Review of a nanobody against a bacterial YgiT-type zinc finger domain-containing protein

The starting design was a 123-residue nanobody that met this target mainly through CDR3. All structures and binding effects described here came from computation, with no experimental measurement.

Target sequence: MINGDPCEYCDGKLQYRRIRAQFHFKGGTIYIDHVPAWVCAKCGERYFDAPVYKKLEDIAQHSDRIKKTITFPLADYERAAL

Starting nanobody: QVKLEESGGGSVQAGGSLRLSCAASGHTGSIVGMGWFRQVPGKEREGVARIRTGDSRTWYADSVRDRFTISQDNAKNTVYLQMNSLKLEDTAIYYCTLREYAGGVDGSIVQVWGQGTQVTVSS

Co-folded model of the target and the binder:
Amino acid sequence: MINGDPCEYCDGKLQYRRIRAQFHFKGGTIYIDHVPAWVCAKCGERYFDAPVYKKLEDIAQHSDRIKKTITFPLADYERAAL
Amino acid sequence: QVKLEESGGGSVQAGGSLRLSCAASGHTGSIVGMGWFRQVPGKEREGVARIRTGDSRTWYADSVRDRFTISQDNAKNTVYLQMNSLKLEDTAIYYCTLREYAGGVDGSIVQVWGQGTQVTVSS
């Protein structure tokens, strides 16, 4: 892919970015940072070249080797004030 | 793995026509679109034409509009590029591309590239 490629869903154009991807697989979910991608400037749809995506899959298959974690706040809908 | 098999390239005189074909195999997900890029050696690749699989919506680069026609045969997972009124500047390696949904990253698409087929236009 290249900058200026057409989006499949809108009249926007793709722009190159390094992104954080959330990858879902049978073993769970991981985050992979600095992934080369093309992102539609209008709708935000994300596109990967096949070799890049294959590397995401390979990272996920060896997810037991990943030691760095990130933390997110967890809220409970039932306990939310109002 | 998705494999793309391009055919129909070759040499032709200016003003002539060629038809490129690209057949997809080995895909496991929903194909969302197919299309063509081209590259002149030493220059960046450029988009030529795309077709959206679901409704046959098309897109063309301005340089090829009205001369090139993209079409599809969904039963064969095949896309065609009819190239008419060929010019010297159309000489390039033409790459088929396929876009399919990525299973692991929600709301994302993977683009697969073919090996390329040479088109040479001579005067």

Residues are numbered sequentially along each chain, not by an antibody scheme. Binder Ile109 and Gln111 made backbone hydrogen bonds along target Arg46, Phe48 and Ala50, a strand leading into a helix. Binder residues 102 to 105 lay against target Phe23, His24, Phe48 and Tyr53. Binder Arg50, Arg52 and Arg99 faced an acidic target loop containing Asp5, Pro6 and Glu8. Every mutation below was made in the binder, on the current lead, meaning the best design so far.

1. Asp106Gln replaced a CDR3 residue that only grazed target His24 and Arg46. Predicted affinity increased, and this design became the current lead. The glutamine was just as peripheral, although binder Val105 gained a backbone hydrogen bond to target Tyr53. The contacts offered no clear explanation.

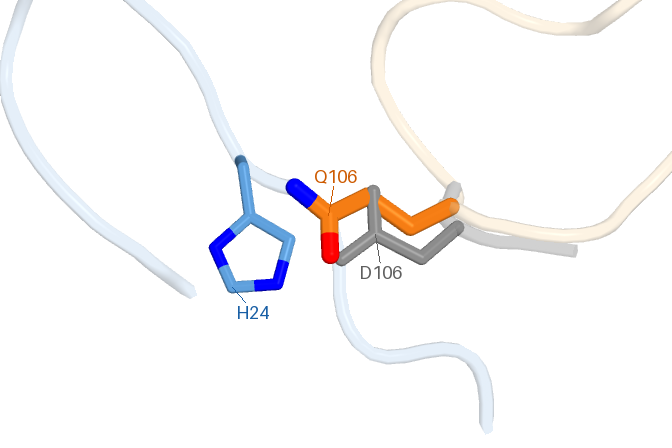
Asp106Gln is shown near target His24, with the old side chain gray, the new one orange and target residues blue. In every panel, a dashed line is a polar contact in that particular model; only those that persist from model to model count as bonds in the text.

2. Gly104Met and Ser108Ile were combined in CDR3. The glycine's backbone had bonded to target His24 and Tyr53, and the serine had rested on target Arg46 and Phe48. The design ranked worse and was dropped. Met104 added packing on target Phe23 and Ile108 kept the serine's partners, but binder Gly103 and Val105 lost their bonds to target Tyr53, and Val105 left target Phe48. The added bulk may have displaced the loop.

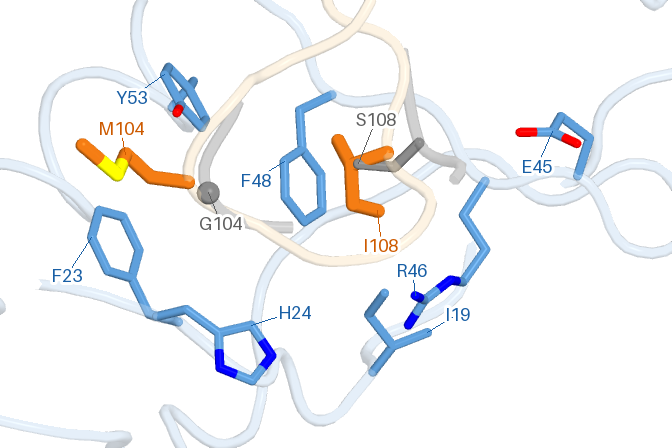
Gly104Met and Ser108Ile are shown with target Phe23, His24, Arg46, Phe48 and Tyr53.

3. Arg50Lys altered a CDR2 residue that touched target Pro6 and formed a salt bridge with Glu8, while Val105Phe enlarged one nestled among target Ala21, Phe23, Phe48 and Tyr53. The pair was predicted to be severely damaging and was discarded. No reliable binding geometry emerged. Since lysine kept the charge, an overfilled pocket at 105 was a plausible but untested cause.

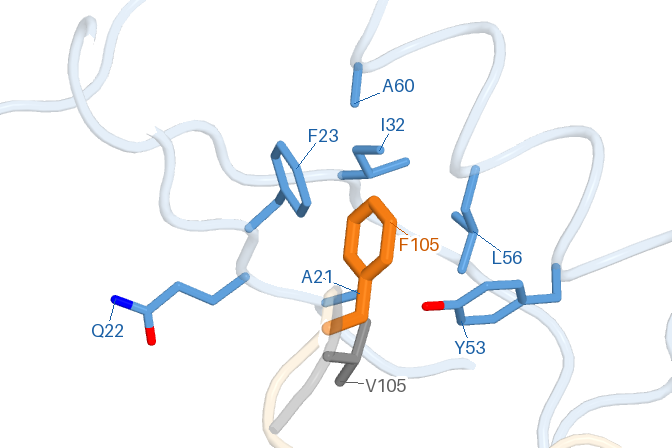
Val105Phe is shown among target Ala21, Phe23, Tyr53 and Leu56.

4. Arg52Tyr and Arg99Tyr replaced two arginines. In CDR2, Arg52 had bonded to the backbone of target Glu8. In CDR3, Arg99 had formed salt bridges with target Asp5 and Glu8, bonded to the Pro6 backbone and packed on Tyr47. This design ranked far worse, leaving the current lead unchanged. The complex could not be modelled with confidence, probably because neutral rings could not complement the acidic loop.

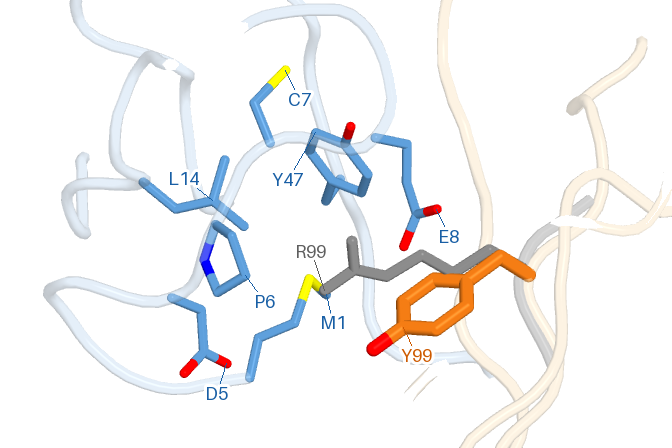
Arg99Tyr is shown with target Asp5, Pro6, Glu8 and Tyr47.

5. Trp59Leu, Gly104Gln and Gln111Ser came together. Trp59 in CDR2 had covered target Pro6, Gly104 had bonded to target His24 and Tyr53, and Gln111 had lain against target Met1. The set was predicted to be harmful and was not kept. Leu59 still met Pro6 and Gln104 reached target Phe23, but Ser111 lost Met1. Binder Arg99 also lost its contacts with target Pro6 and Tyr47, suggesting that the shorter side chains supported this region less well.

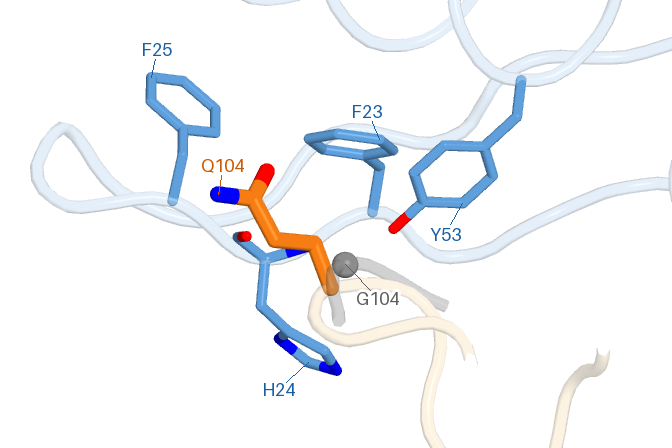
Gly104Gln is shown beside target Phe23, His24, Phe25 and Tyr53.

6. Arg99Val removed the salt bridges to target Asp5 and Glu8, and Gly104Ile put a branched side chain where the backbone met target His24 and Tyr53. Predicted affinity decreased sharply, and the design was abandoned. It had no dependable placement on the target. Losing Arg99 was again a likely cause, although the isoleucine could have contributed.

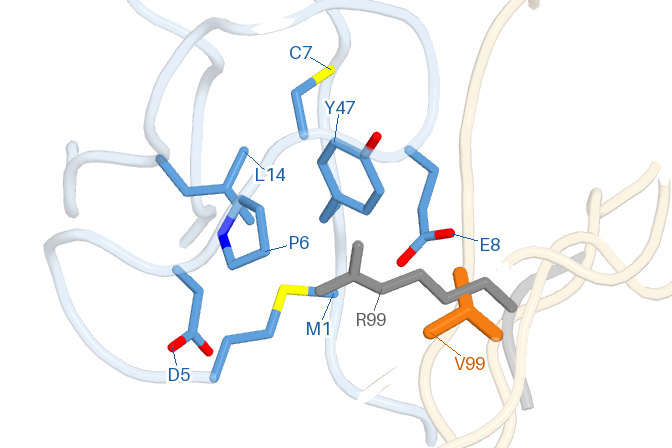
Arg99Val is shown with target Asp5, Pro6, Glu8 and Tyr47.

7. Gly103Arg and Gln106Pro changed the CDR3 tip, where the glycine's backbone had bonded to target Tyr53 and the glutamine had brushed target His24 and Arg46. The pair was predicted to be advantageous and became the current lead. Arg103 made only the same backbone bond. Pro106 packed on His24 and bonded through its backbone to Arg46, which binder Ser108 now also hydrogen-bonded. Proline may have steadied the turn, offsetting losses that included the bond from binder Tyr101 to target Tyr9.

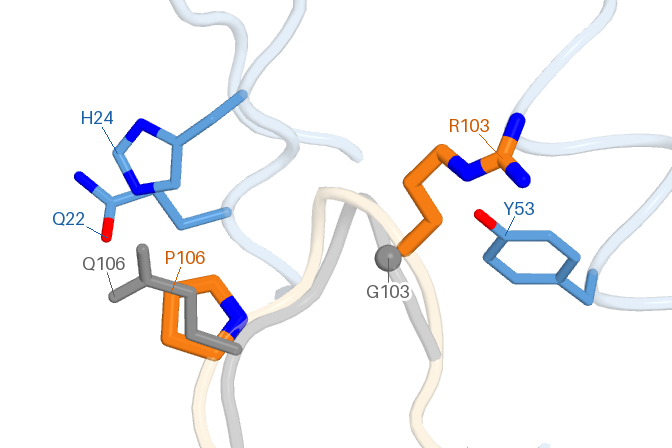
Gln106Pro and Gly103Arg are shown with target Gln22, His24 and Tyr53.

8. Gly107Ala and Val112Ala affected marginal CDR3 contacts, the first with target Glu45 and Arg46, the second with target Ala50. The design ranked worse and was set aside. Ala107 actually gained a backbone bond to Arg46 and Ala112 remained marginal, so the contacts did not account for the decline.

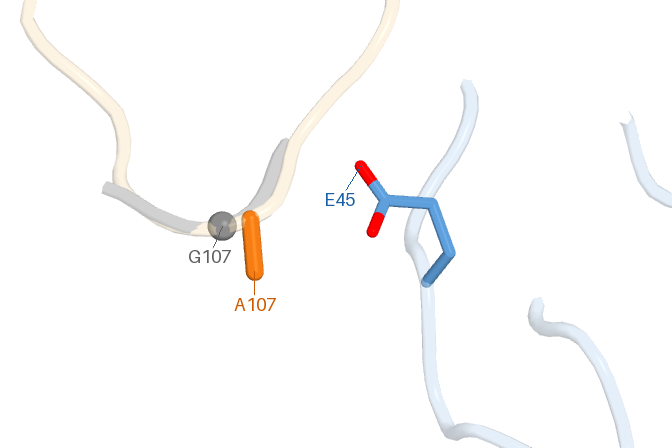
Gly107Ala is shown next to target Glu45.

9. Ser108Ala removed a hydroxyl bonded to target Arg46, and Gln111Trp enlarged a residue that touched target Met1 and made backbone bonds with Phe48 and Ala50. These mutations were expected to hurt and were not retained. Ala108 packed on Arg46 and Phe48. Trp111 spread over target Met1, Asp5, Leu14 and Tyr47 but lost the Ala50 bond. Binder Trp113 released target Asp49, and binder Arg99 released target Pro6 and Tyr47, so the large ring probably crowded its neighbors.

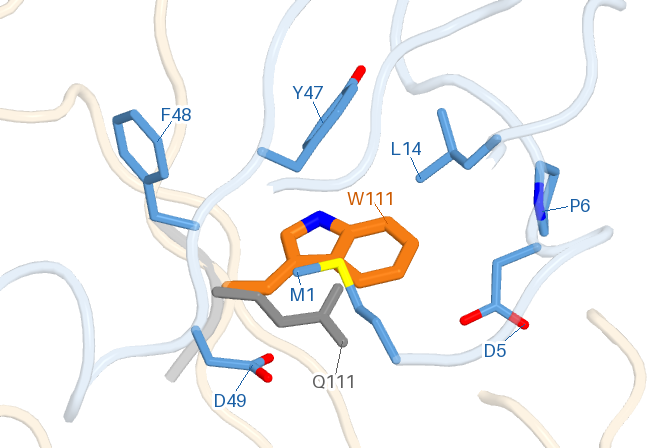
Gln111Trp is shown among target Met1, Asp5, Leu14, Tyr47 and Asp49.

10. Arg103Lys changed a residue that held target Tyr53 only through its backbone. The mutation was predicted to be harmless but no improvement, so the current lead kept arginine. Lysine preserved the bond, suggesting that either basic side chain could serve.

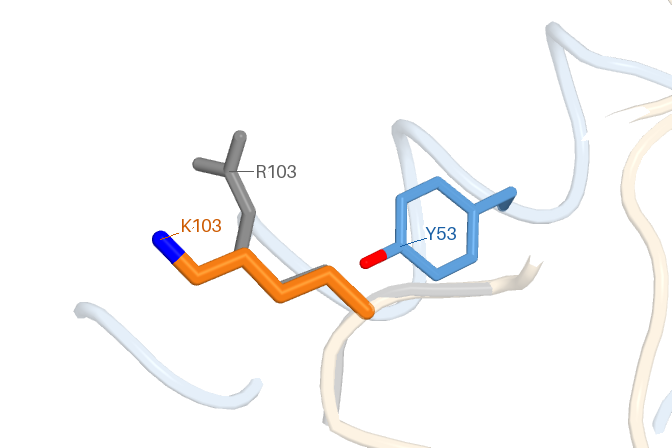
Arg103Lys is shown beside target Tyr53.

11. Arg99Trp replaced the arginine engaging target Pro6, Glu8 and Tyr47, and Gln111Met replaced the glutamine lying on target Met1. The design ranked far worse and was rejected. Met111 kept its contacts and added Tyr47, whereas Trp99 retained only Tyr47. New bonds from binder Arg50 to the target loop's backbone apparently could not make up for the missing salt bridge.

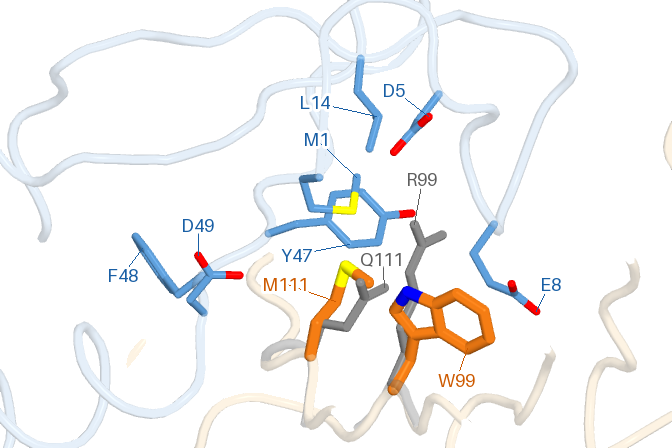
Gln111Met and Arg99Trp are shown with target Met1, Asp5, Glu8 and Tyr47.

12. Tyr101Phe and Gly107Pro altered CDR3 residues that skimmed target Tyr9 and target Glu45 and Arg46, respectively. They were predicted to be very harmful, and the current lead stood. Phe101 stayed marginal and Pro107 made no lasting contact. Binder residues 103, 104 and 105 lost contacts with target Tyr53, His24 and Phe48, respectively. Together with the alanine result, this hinted that the turn needed glycine's flexibility at 107.

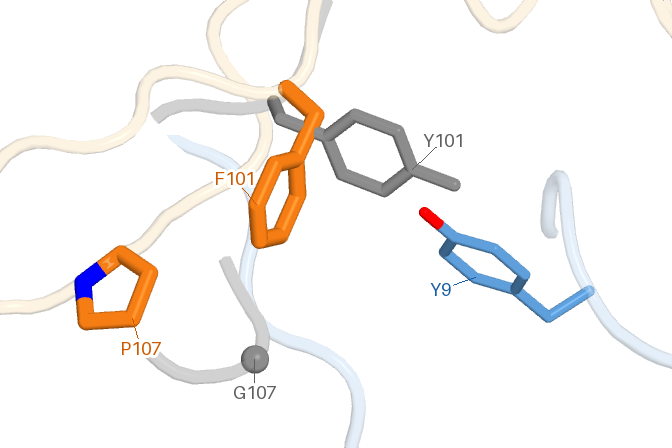
Gly107Pro and Tyr101Phe are shown near target Tyr9, with the old binder overlaid on the new pose.

13. Arg50Gly removed the side chain meeting target Pro6 and Glu8, alongside Tyr101Phe at the fringe of target Tyr9. Predicted affinity decreased steeply, and neither mutation was kept. Gly50 had no stable contact, and Phe101 still only skimmed Tyr9. Lost charge or support within the nanobody could have been responsible, but so could the missing tyrosine hydroxyl, which the previous design also lacked.

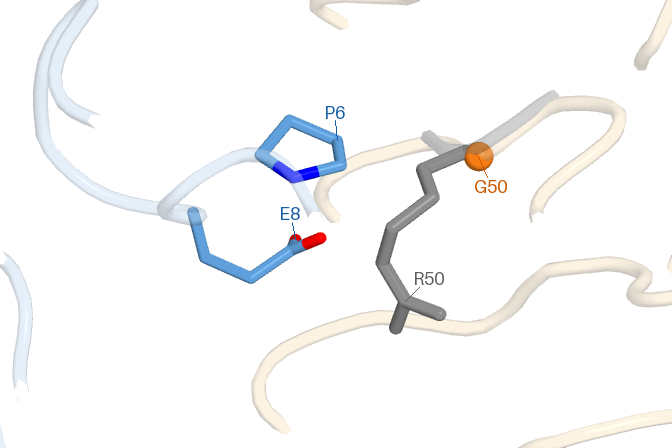
Arg50Gly is shown with target Pro6 and Glu8.

14. Gly33Ser and Gly104Tyr added side chains where CDR1 had barely reached target Glu8 and where the CDR3 backbone had bonded to target His24. The combination was predicted to be helpful and became the current lead. Ser33 hydrogen-bonded to Glu8, while Tyr104 packed on target Phe23, His24 and Phe25 and regained the backbone bond to Tyr53. Binder Tyr101 bonded to target Tyr9 again, although binder Arg50 lost Pro6 and Glu8. The flat ring may have suited this aromatic surface better than methionine or glutamine, whose packing reached only Phe23.

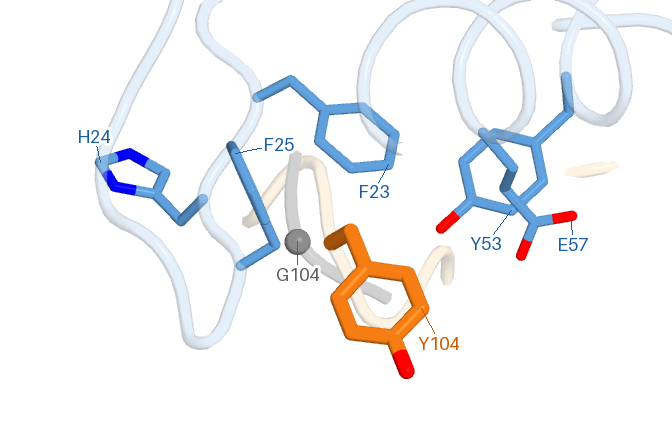
Gly104Tyr is shown against target Phe23, His24, Phe25 and Tyr53.

15. Arg52Ser, Tyr101Trp and Tyr104Leu changed, in order, a bond to the target Glu8 backbone, a bond to target Tyr9, and the ring covering target Phe23, His24 and Phe25. The design ranked far worse and went no further. Ser52 scarcely reached Glu8, Trp101 packed on Tyr9 without bonding, and Leu104 packed only on Phe23. Each site gave something up, so the losses may have accumulated.

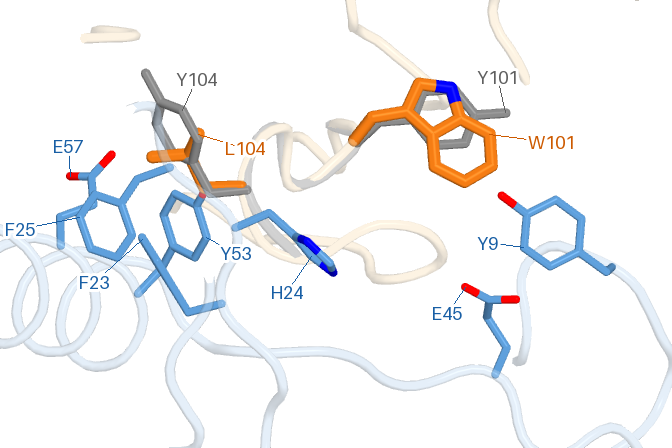
Tyr104Leu and Tyr101Trp are shown with target Tyr9, Phe23, His24 and Phe25.

16. Thr53Ser, Val105Ile and Ser108Ala were combined. Binder Thr53 in CDR2 had no consistent target contact, Val105 had sat on target Phe23 and Phe48, and Ser108 had bonded to target Arg46. Predicted affinity increased, making this the current lead. Ser53 stayed off the interface, Ile105 added target Tyr53, and Ala108 packed on Arg46 and Phe48 without the bond. Isoleucine plausibly filled the pocket that phenylalanine may have overfilled, although no design isolated it.

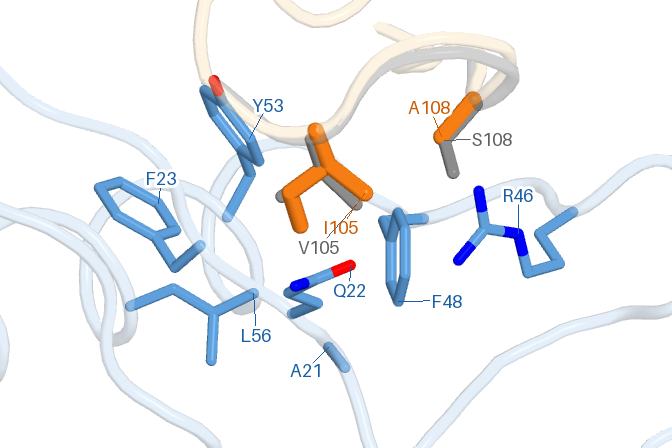
Val105Ile and Ser108Ala are shown with target Phe23, Arg46, Phe48 and Tyr53.

17. Tyr104Ser removed the ring lying on target Phe23, His24, Phe25 and Tyr53, and Gln111Asp introduced a charge at the residue touching target Met1. The pair was expected to hurt and was not adopted. Ser104 added a bond to the His24 backbone but packed only on Phe23. Asp111 sat close to target Asp49, which lost its bond to binder Trp113. Reduced packing and charge repulsion probably both contributed.

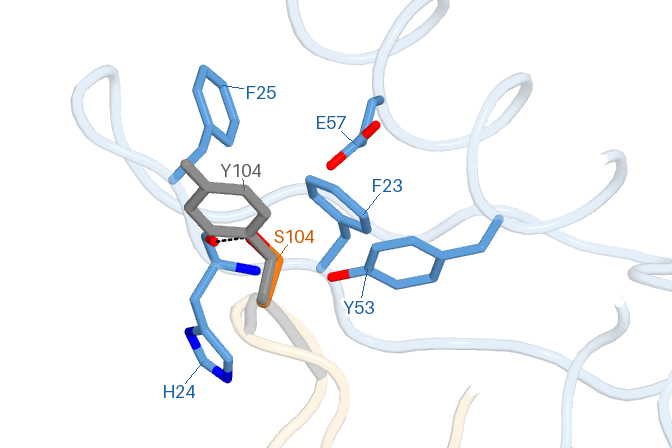
Tyr104Ser is shown beside target Phe23, His24, Phe25 and Tyr53.

Design 16 was the best overall, ranking far better than the start with a confidently predicted interface. It carried Gly33Ser, Thr53Ser, Gly103Arg, Gly104Tyr, Val105Ile, Asp106Pro and Ser108Ala.

Final nanobody: QVKLEESGGGSVQAGGSLRLSCAASGHTGSIVSMGWFRQVPGKEREGVARIRSGDSRTWYADSVRDRFTISQDNAKNTVYLQMNSLKLEDTAIYYCTLREYARYIPGAIVQVWGQGTQVTVSS

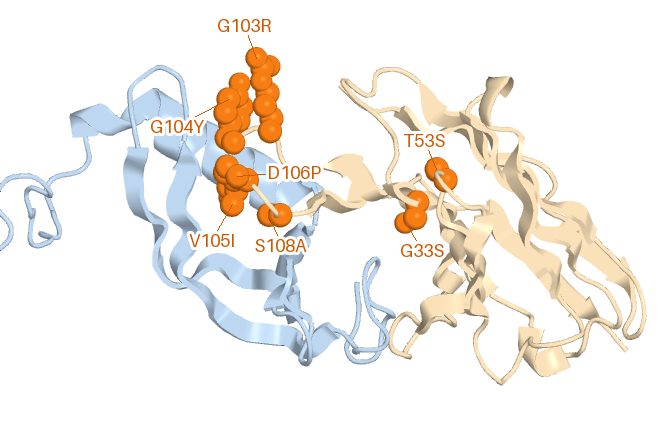
The final complex is shown with the target pale blue, the binder pale orange and side chains that differ from the start as orange spheres.

The predictions favored a binder whose Ile109 and Gln111 paired with the target backbone from Arg46 to Ala50, while its Trp113 held target Asp49. At the target's acidic loop, they favored positive charge and hydrogen-bond donors from binder Arg99, Arg52 and Ser33, with binder Tyr101 bonding to target Tyr9. On the target's aromatic surface around Phe23, Phe48 and Tyr53, they favored tyrosine at binder position 104 and a medium-sized aliphatic residue at 105. The adjoining binder turn did best with Pro106, Gly107 and a small residue at 108.

Designs fared worse when they replaced binder Arg50, Arg52, Arg99, Tyr101, Gly107 or Gln111, or put bulk at 105 or 108. These mutations all came in combinations, so individual blame remained uncertain. The clearest things to avoid were a neutral residue at 99, negative charge near target Asp49, and extra packing gained at the expense of the CDR3 backbone bonds.